The target is a phosphoribosyl-ATP pyrophosphatase from Planctomycetota: MPEDDVLNRLMSEIHNKAAQLPEKSYTTHLIRGGVEKMGAKILEEAAEVVDAAEKSTASDNDHLVYEACDVLYHLWVLLGSRGVTVDDLRRELQRREGTSGLEEKASRKAPDAT

The starting binder was a nanobody, numbered here sequentially rather than by an antibody scheme: EVQLLESGGGEVQPGGSLRLSCAASGFSLDDSTLSWYRQAPGKQREWVSTIDFEDETDYAESVKGRFTISRDNAKNTLYLQMSSLRAEDTAVYYCAKLKHYYYDGAGYVSSWGQGTLVTVKP

Backbone model:
């Protein structure tokens, strides 16, 4: 996996901002708002992706791509503020590729048992 | 759906005052950067004022000291208080929502209101 892709660079920048909290930074503003505010922003941007998808045509998805990147950015801010890396996300998705849903349930206690 | 609805326009004498409102829905104002723009007949739309996500305000030179941008987050409403109005302030005024680039620069206008007409009599 390329470690210098743009998604990794974005997460690294967010880690740096979470450590430094620079003034006049929108990322700092989000982080200072806490999980509740960051979460509300993620949900708001997700609704805009749905709206953009409803308005897109088969030949023009540029706006949908822009809105999707806004969701990605806000999700990255929440995750990065908690120290999550892109590699953490890759490992979990890779684990799911090799594990069936039934296999995963068997390796965790069923919620009904408690 | 993001919606912006301006109100409060009308006719006013020179030197008079008017307050414009912009009711927002589909997003929260308290995390947003918001602007007023205006467009006079036969002119390009021009920036008037901005209030950013930290409540810092900025104004076009032509309106400094006469206009005040503010917001009421509980009502999800943006305001423009205009005073000492001049004939040159006659325009359709638009509320705008901005989104930010990740790299701490000026945003871009992602949504416009429909506009409200302000006429300052000669």
């Amino acid at each position: 996996m390329p470690e210098d892709d743009v998604l990794n660079r974005l997460m690294s920048e967010i880690h740096n901002k979470a450590a430094q909290l620079p003034e006049k930074s929108y990322t700092t503003h989000l982080i200072r708002g806490g999980v509740e505010k960051m979460g509300a922003k993620i949900l708001e941007e997700a609704a805009e992706v749905v709206d953009a998808a409803e308005k897109s045509t088969a030949s023009d998805n540029d706006h949908l791509v822009y809105e999707a990147c806004d969701v990605l950015y806000h999700l990255w801010v929440l995750l990065g503020s908690r120290g999550v890396t892109v590699d953490d996300l890759r490992r979990e998705l890779q684990r799911r590729e090799g594990t069936s849903g039934l296999e995963e349930k068997a390796s965790r206690k069923a919620p009904d048992a408690t | 759906e993001v919606q912006l609805l301006e109100s409060g326009g009308g006719e006013v004498q020179p030197g008079g005052s008017l307050r414009l409102s912009c009711a927002a829905s589909g997003f929260s104002l308290d995390d947003s950067t918001l602007s007023w723009y205006r467009q006079a007949p036969g002119k390009q739309r021009e920036w008037v004022s901005t209030i950013d996500f930290e409540d810092e305000t900025d104004y076009a030179e032509s309106v400094k000291g006469r206009f005040t941008i503010s917001r009421d987050n509980a009502k999800n409403t943006l305001y423009l208080q205009m005073s000492s109005l001049r004939a040159e302030d006659t325009a359709v005024y638009y509320c705008a929502k901005l989104k930010h680039y990740y790299y701490d620069g000026a945003g871009y206008v992602s949504s416009w209101g429909q506009g409200t007409l302000v006429t300052v009599k000669p």

The site was mostly helical. Its acidic patch (Glu44, Glu45, Glu48, Glu67, Asp70) faced Lys97 and Lys99 of the binder's CDR3, while target Lys17 and Lys37 paired with binder aspartates. Target Ser25, Tyr26 and His29 offered one surface for aromatic packing, and Leu10 and Tyr73 another. All structures and binding outcomes here were computed, with no experiment behind them. Each mutant was made from the best design so far, called the parent.

## Mutant 1: positions 27 and 53

With phenylalanine 27 to lysine and phenylalanine 53 to serine, predicted affinity declined sharply. Binder Phe27, in CDR1, had lain against target Glu44, and Phe53, in CDR2, against target Ser25, Tyr26 and His29. The mutant could not be placed reliably, so lost aromatic packing is only an inferred cause.

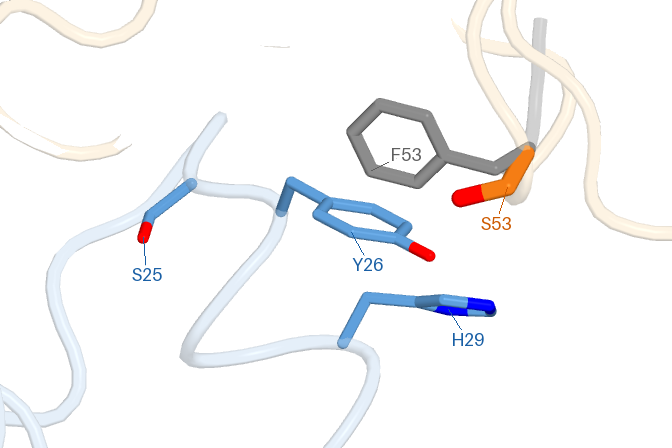
Phenylalanine 53 to serine, with the old side chain gray, the new one orange, and target Ser25, Tyr26 and His29 blue. Throughout, dashed lines are the polar contacts of just the one model drawn; some don't hold up in repeat predictions, and the text doesn't count them.

## Mutant 2: positions 99 and 104

Lysine 99 to histidine and aspartate 104 to tryptophan were tried in CDR3, and modelled binding dropped steeply. Binder Lys99 had formed salt bridges with target Glu45, Glu48, Glu67 and Asp70, and binder Asp104 with target Lys17. No dependable structure emerged, but neither a largely neutral histidine nor an indole would be expected to replace those charges.

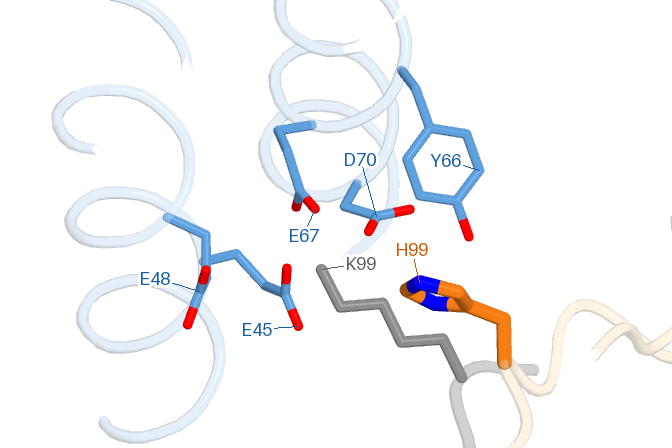
Lysine 99 to histidine among target Glu45, Glu48, Glu67 and Asp70.

## Mutant 3: positions 30 and 31

Aspartate 30 to isoleucine with aspartate 31 to glutamate was predicted to make a poorer binder than the parent. In CDR1, Asp30 had paired with target Lys37, and Asp31 had hydrogen-bonded to target His29. Removing one carboxylate or extending the other could have spoiled this, though the new geometry was uncertain.

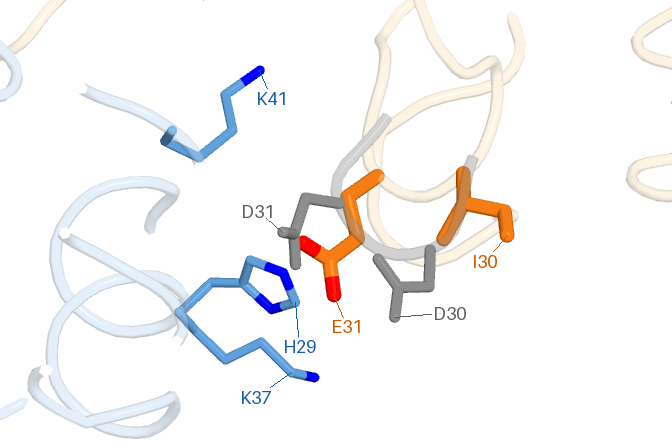
Aspartate 30 to isoleucine and aspartate 31 to glutamate, near target His29, Lys37 and Lys41.

## Mutant 4: position 27

In the model, phenylalanine 27 to arginine probably left recognition intact. The arginine traded packing on target Glu44 for salt bridges to target Glu48 and Asp51, but binder Val2, Lys97 and Lys99 lost their contacts with that same Glu48. Gains and losses seem to have cancelled, and the mutation was not kept.

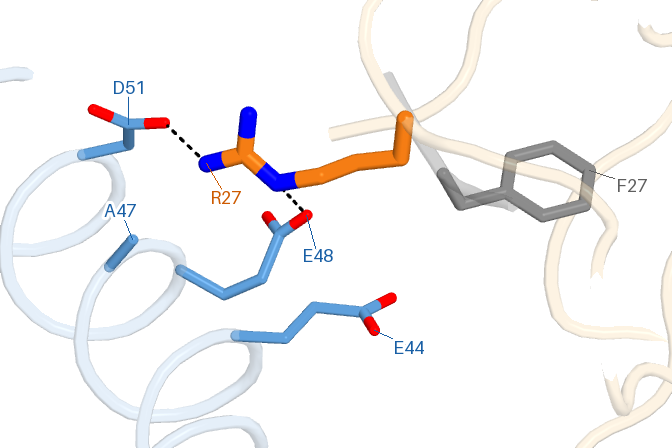
Phenylalanine 27 to arginine near target Glu44, Glu48 and Asp51, with the old binder laid onto the new pose.

## Mutant 5: positions 100 and 108

After histidine 100 to tyrosine and tyrosine 108 to leucine, the predicted hold on the target was looser. In CDR3, His100 had rested on target Tyr26, while Tyr108 only grazed target Asp70. Without a trustworthy mutant structure, these contacts do not explain the loss.

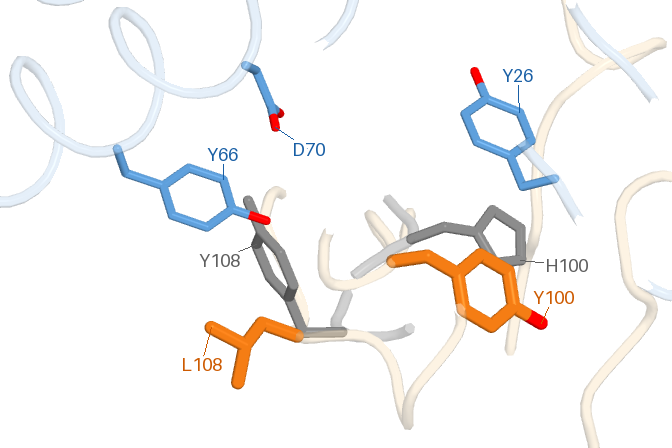
Histidine 100 to tyrosine and tyrosine 108 to leucine, with target Tyr26, Tyr66 and Asp70.

## Mutant 6: positions 31 and 53

For aspartate 31 to tyrosine with phenylalanine 53 to valine, the computed result was a loss of binding. The mutant's placement was unresolved. Both original side chains had met target His29, and tyrosine may have been too bulky for the polar contact, or valine too short for the packing.

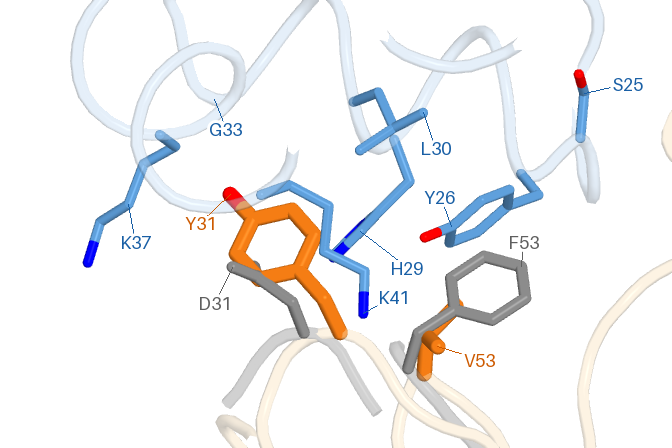
Aspartate 31 to tyrosine and phenylalanine 53 to valine, around target Tyr26, His29 and Lys37.

## Mutant 7: positions 31 and 53

With aspartate 31 to leucine and phenylalanine 53 to serine, predicted affinity fell a long way. No convincing complex formed. Leucine's side chain cannot hydrogen-bond to target His29, and serine offers little surface to target Tyr26, so both may have contributed.

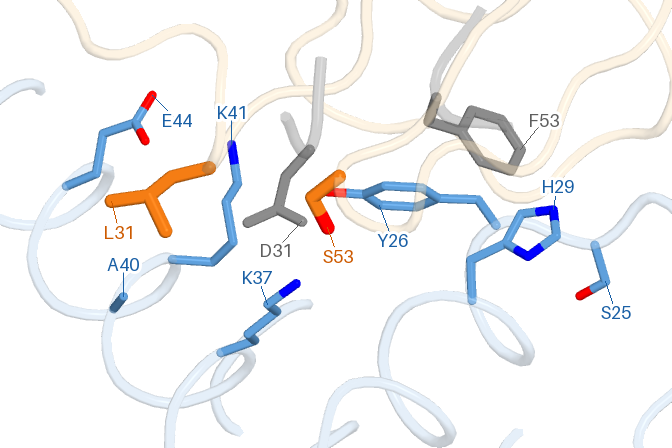
Aspartate 31 to leucine and phenylalanine 53 to serine, around target Tyr26, His29, Lys37 and Lys41.

## Mutant 8: positions 104 and 108

Aspartate 104 to tyrosine was tried with tyrosine 108 to asparagine, and modelled binding dropped. The first mutation removed the charge paired with target Lys17, and the second altered a glancing contact with target Asp70. The salt bridge is the likelier cause, but the pose was unreliable and the mutations were not separated.

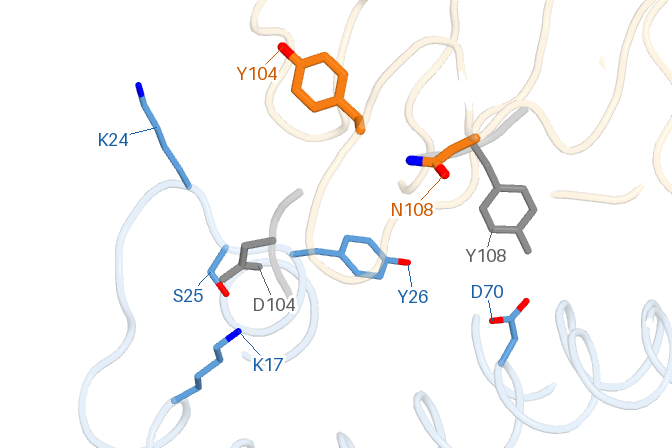
Aspartate 104 to tyrosine and tyrosine 108 to asparagine, laid onto the parent's pose, with target Lys17, Ser25 and Asp70.

## Mutant 9: positions 53 and 104

Phenylalanine 53 to valine with aspartate 104 to glutamate was predicted to give a far poorer binder. It found no settled position. Valine removed the ring lying on target Tyr26 and His29, while glutamate kept the charge but may have been too long to fit between target Lys17 and Ser25.

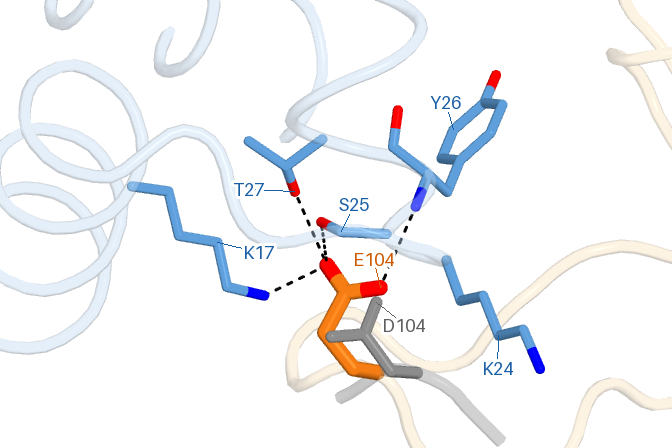
Aspartate 104 to glutamate beside target Lys17, Ser25 and Tyr26.

## Mutant 10: positions 31 and 53

According to the model, aspartate 31 to isoleucine with phenylalanine 53 to isoleucine probably impaired recognition. The new contacts could not be assigned. Hydrophobicity alone apparently did not replace a hydrogen bond and a flat ring against target His29.

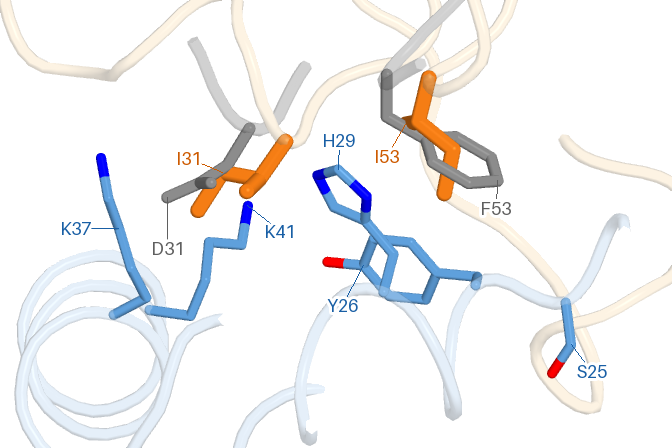
Aspartate 31 and phenylalanine 53, each to isoleucine, near target Tyr26, His29 and Lys37.

## Mutant 11: positions 27 and 53

With phenylalanine 27 to arginine and phenylalanine 53 to threonine, the predicted hold was much looser. There was no reliable complex to inspect. Since the arginine alone had been neutral, suspicion falls on the threonine and the lost packing against target Ser25, Tyr26 and His29.

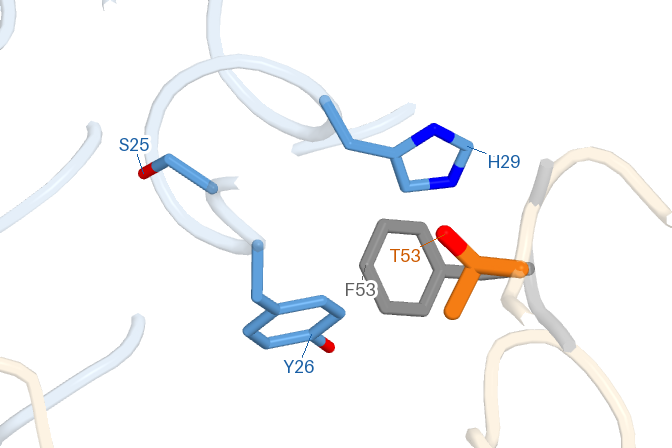
Phenylalanine 53 to threonine against target Ser25, Tyr26 and His29.

## Mutant 12: positions 32 and 102

For serine 32 to threonine with tyrosine 102 to tryptophan, the computed result was a gain in binding. In CDR3, Trp102 still packed against target Leu10 and Tyr73 and added a backbone hydrogen bond to target Lys17. In CDR1, Thr32 only brushed target Lys41, as serine had, but its neighbour Asp31 gained packing on target His29 and a salt bridge to target Lys37. Either mutation could have been responsible, and both entered the new parent.

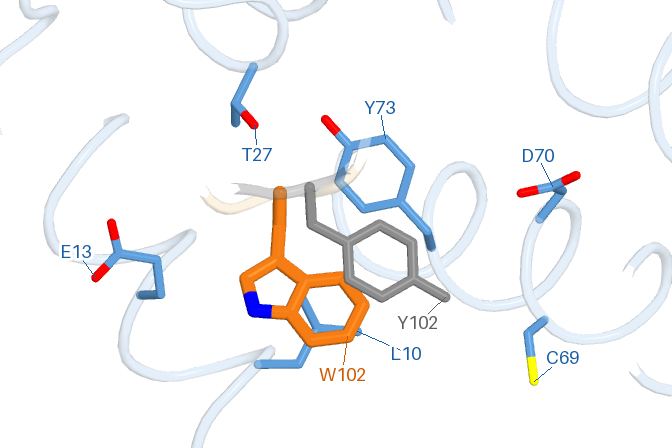
Tyrosine 102 to tryptophan among target Leu10, Glu13, Thr27 and Tyr73.

## Mutant 13: positions 31 and 108

With aspartate 31 to threonine and tyrosine 108 to alanine, predicted affinity declined sharply. In this parent, Asp31 engaged target His29 and Lys37, while binder Tyr108 lay against target Tyr66 and hydrogen-bonded to target Asp70. The mutant could not be positioned with confidence, plausibly because it lacked both the charge and the phenol.

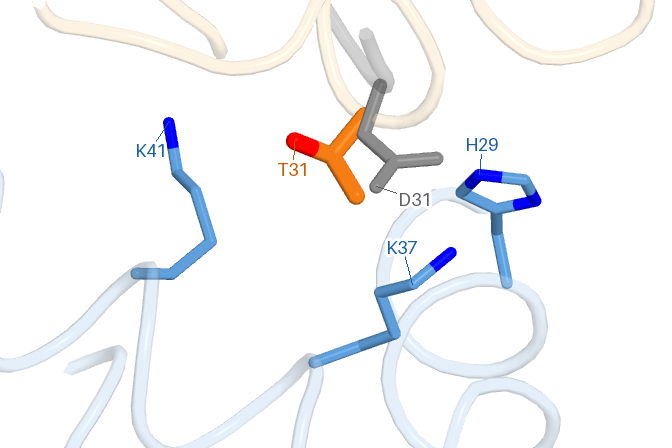
Aspartate 31 to threonine near target His29, Lys37 and Lys41.

## Mutant 14: position 53

Phenylalanine 53 to tyrosine was tried alone, and modelled binding rose. The ring stayed on target Ser25, Tyr26 and His29, and the added hydroxyl hydrogen-bonded to the backbone of that Tyr26. Binder Glu1 also gained a salt bridge to target Lys55. Adding a polar anchor without sacrificing packing probably explains the gain, and Tyr53 was carried forward.

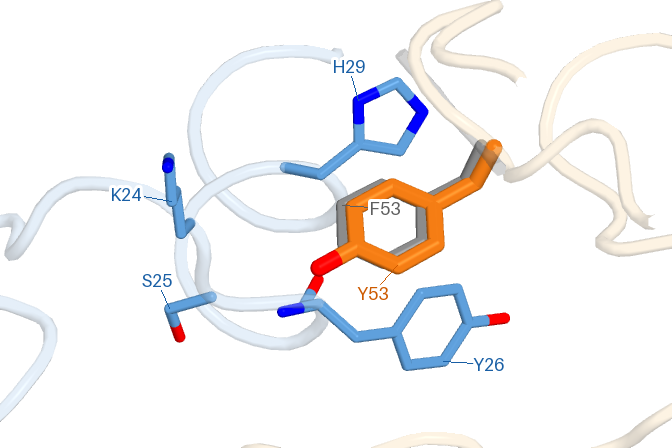
Phenylalanine 53 to tyrosine beside target Lys24, Ser25, Tyr26 and His29.

## Mutant 15: positions 30 and 102

Aspartate 30 to glutamate with tryptophan 102 to glycine was predicted to leave binding about unchanged. Binder Glu30 kept the salt bridge to target Lys37. Glycine gave up the packing on target Leu10, Glu13 and Tyr73 and the hydrogen bond to target Lys17, while binder Glu54 settled against target His29. The contacts do not readily explain why losing the indole cost so little. The parent was retained.

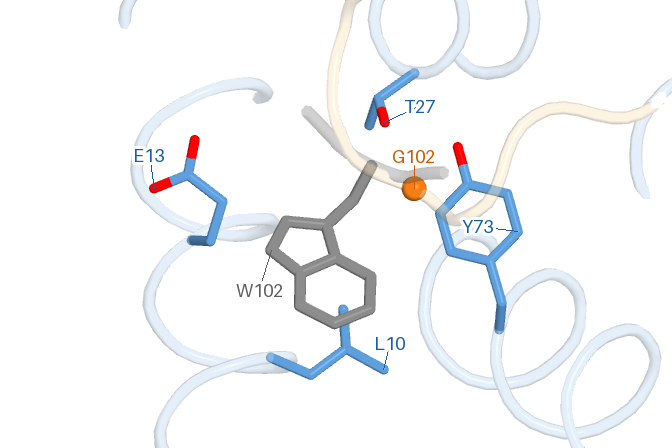
Tryptophan 102 to glycine among target Leu10, Glu13, Thr27 and Tyr73.

## Mutant 16: positions 97 and 102

After lysine 97 to arginine and tryptophan 102 to isoleucine, the predicted hold was firmer. Binder Arg97 preserved the salt bridge to target Glu48. Binder Ile102 kept the tryptophan's contacts and added packing on target Ile14, Lys17 and Thr27, while binder Tyr101 reached target Tyr73 and binder Glu54 reached target His29. A compact branched side chain may fit this surface better, though neither mutation was tested alone. Both were carried forward.

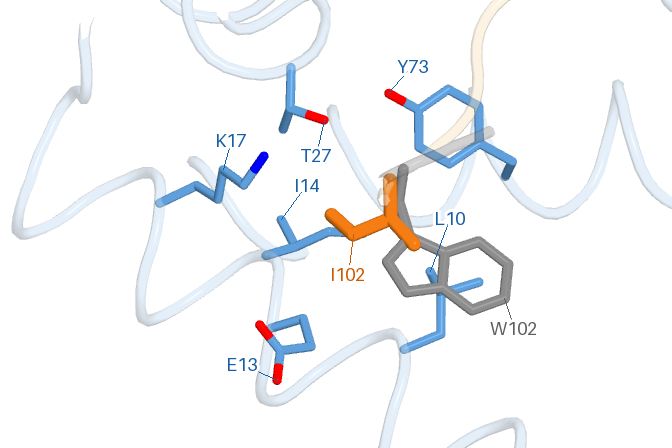
Tryptophan 102 to isoleucine among target Leu10, Ile14, Lys17, Thr27 and Tyr73.

## Mutant 17: positions 53 and 104

For tyrosine 53 to phenylalanine with aspartate 104 to glycine, the computed result was a large loss of binding. Binder Phe53 kept its packing but lost the bond to the backbone of target Tyr26. Glycine abandoned the aspartate's salt bridge to target Lys17 and its hydrogen bonds to target Ser25 and Tyr26, and binder Glu54, Tyr101 and Ile102 each lost packing. The hydroxyl alone had made a smaller difference earlier, which suggests that Asp104 mattered too. The parent stood.

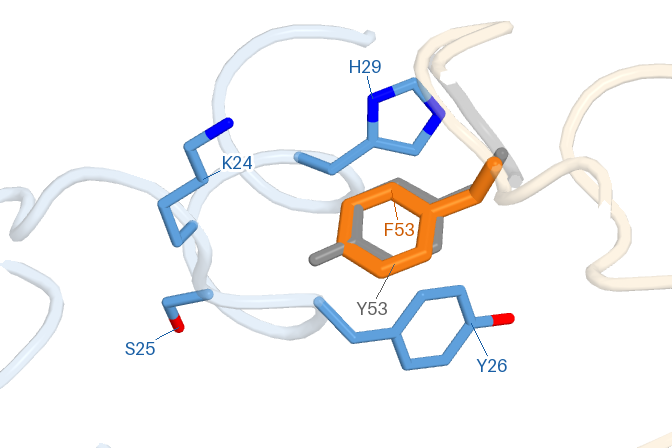
Tyrosine 53 to phenylalanine beside target Lys24, Ser25, Tyr26 and His29.

## What the target wants

The best design was mutant 16, predicted to bind far better than the start and with a confidently modelled interface. Relative to the start, it carried serine 32 to threonine, phenylalanine 53 to tyrosine, lysine 97 to arginine and tyrosine 102 to isoleucine: EVQLLESGGGEVQPGGSLRLSCAASGFSLDDTTLSWYRQAPGKQREWVSTIDYEDETDYAESVKGRFTISRDNAKNTLYLQMSSLRAEDTAVYYCARLKHYIYDGAGYVSSWGQGTLVTVKP

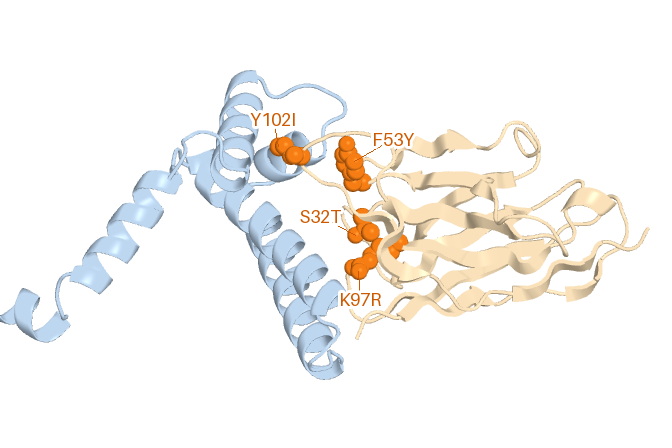
The final complex, with the target pale blue, the binder pale orange, and side chains that differ from the start as orange spheres.

The predictions favor an aromatic ring at binder position 53, preferably tyrosine, which covers target Ser25, Tyr26 and His29 and bonds to the backbone there. They also favor matched charges: binder Lys99 and a basic residue at 97 against the acidic patch, binder Asp31 by target His29 and Lys37, and binder Asp104 by target Lys17 and Ser25. Those preferences rest on paired mutations and are less certain.

Binder position 102 was permissive, although the best design used isoleucine against target Leu10, Ile14 and Tyr73. Binder position 27 tolerated arginine, and 30 tolerated glutamate. The predictions argue against small or aliphatic residues at 53, against neutralizing Lys99, and against replacing the aspartates at 31 and 104, even with glutamate. Binder His100 and Tyr108 are also best left alone, since every mutant that changed either was predicted to bind less well.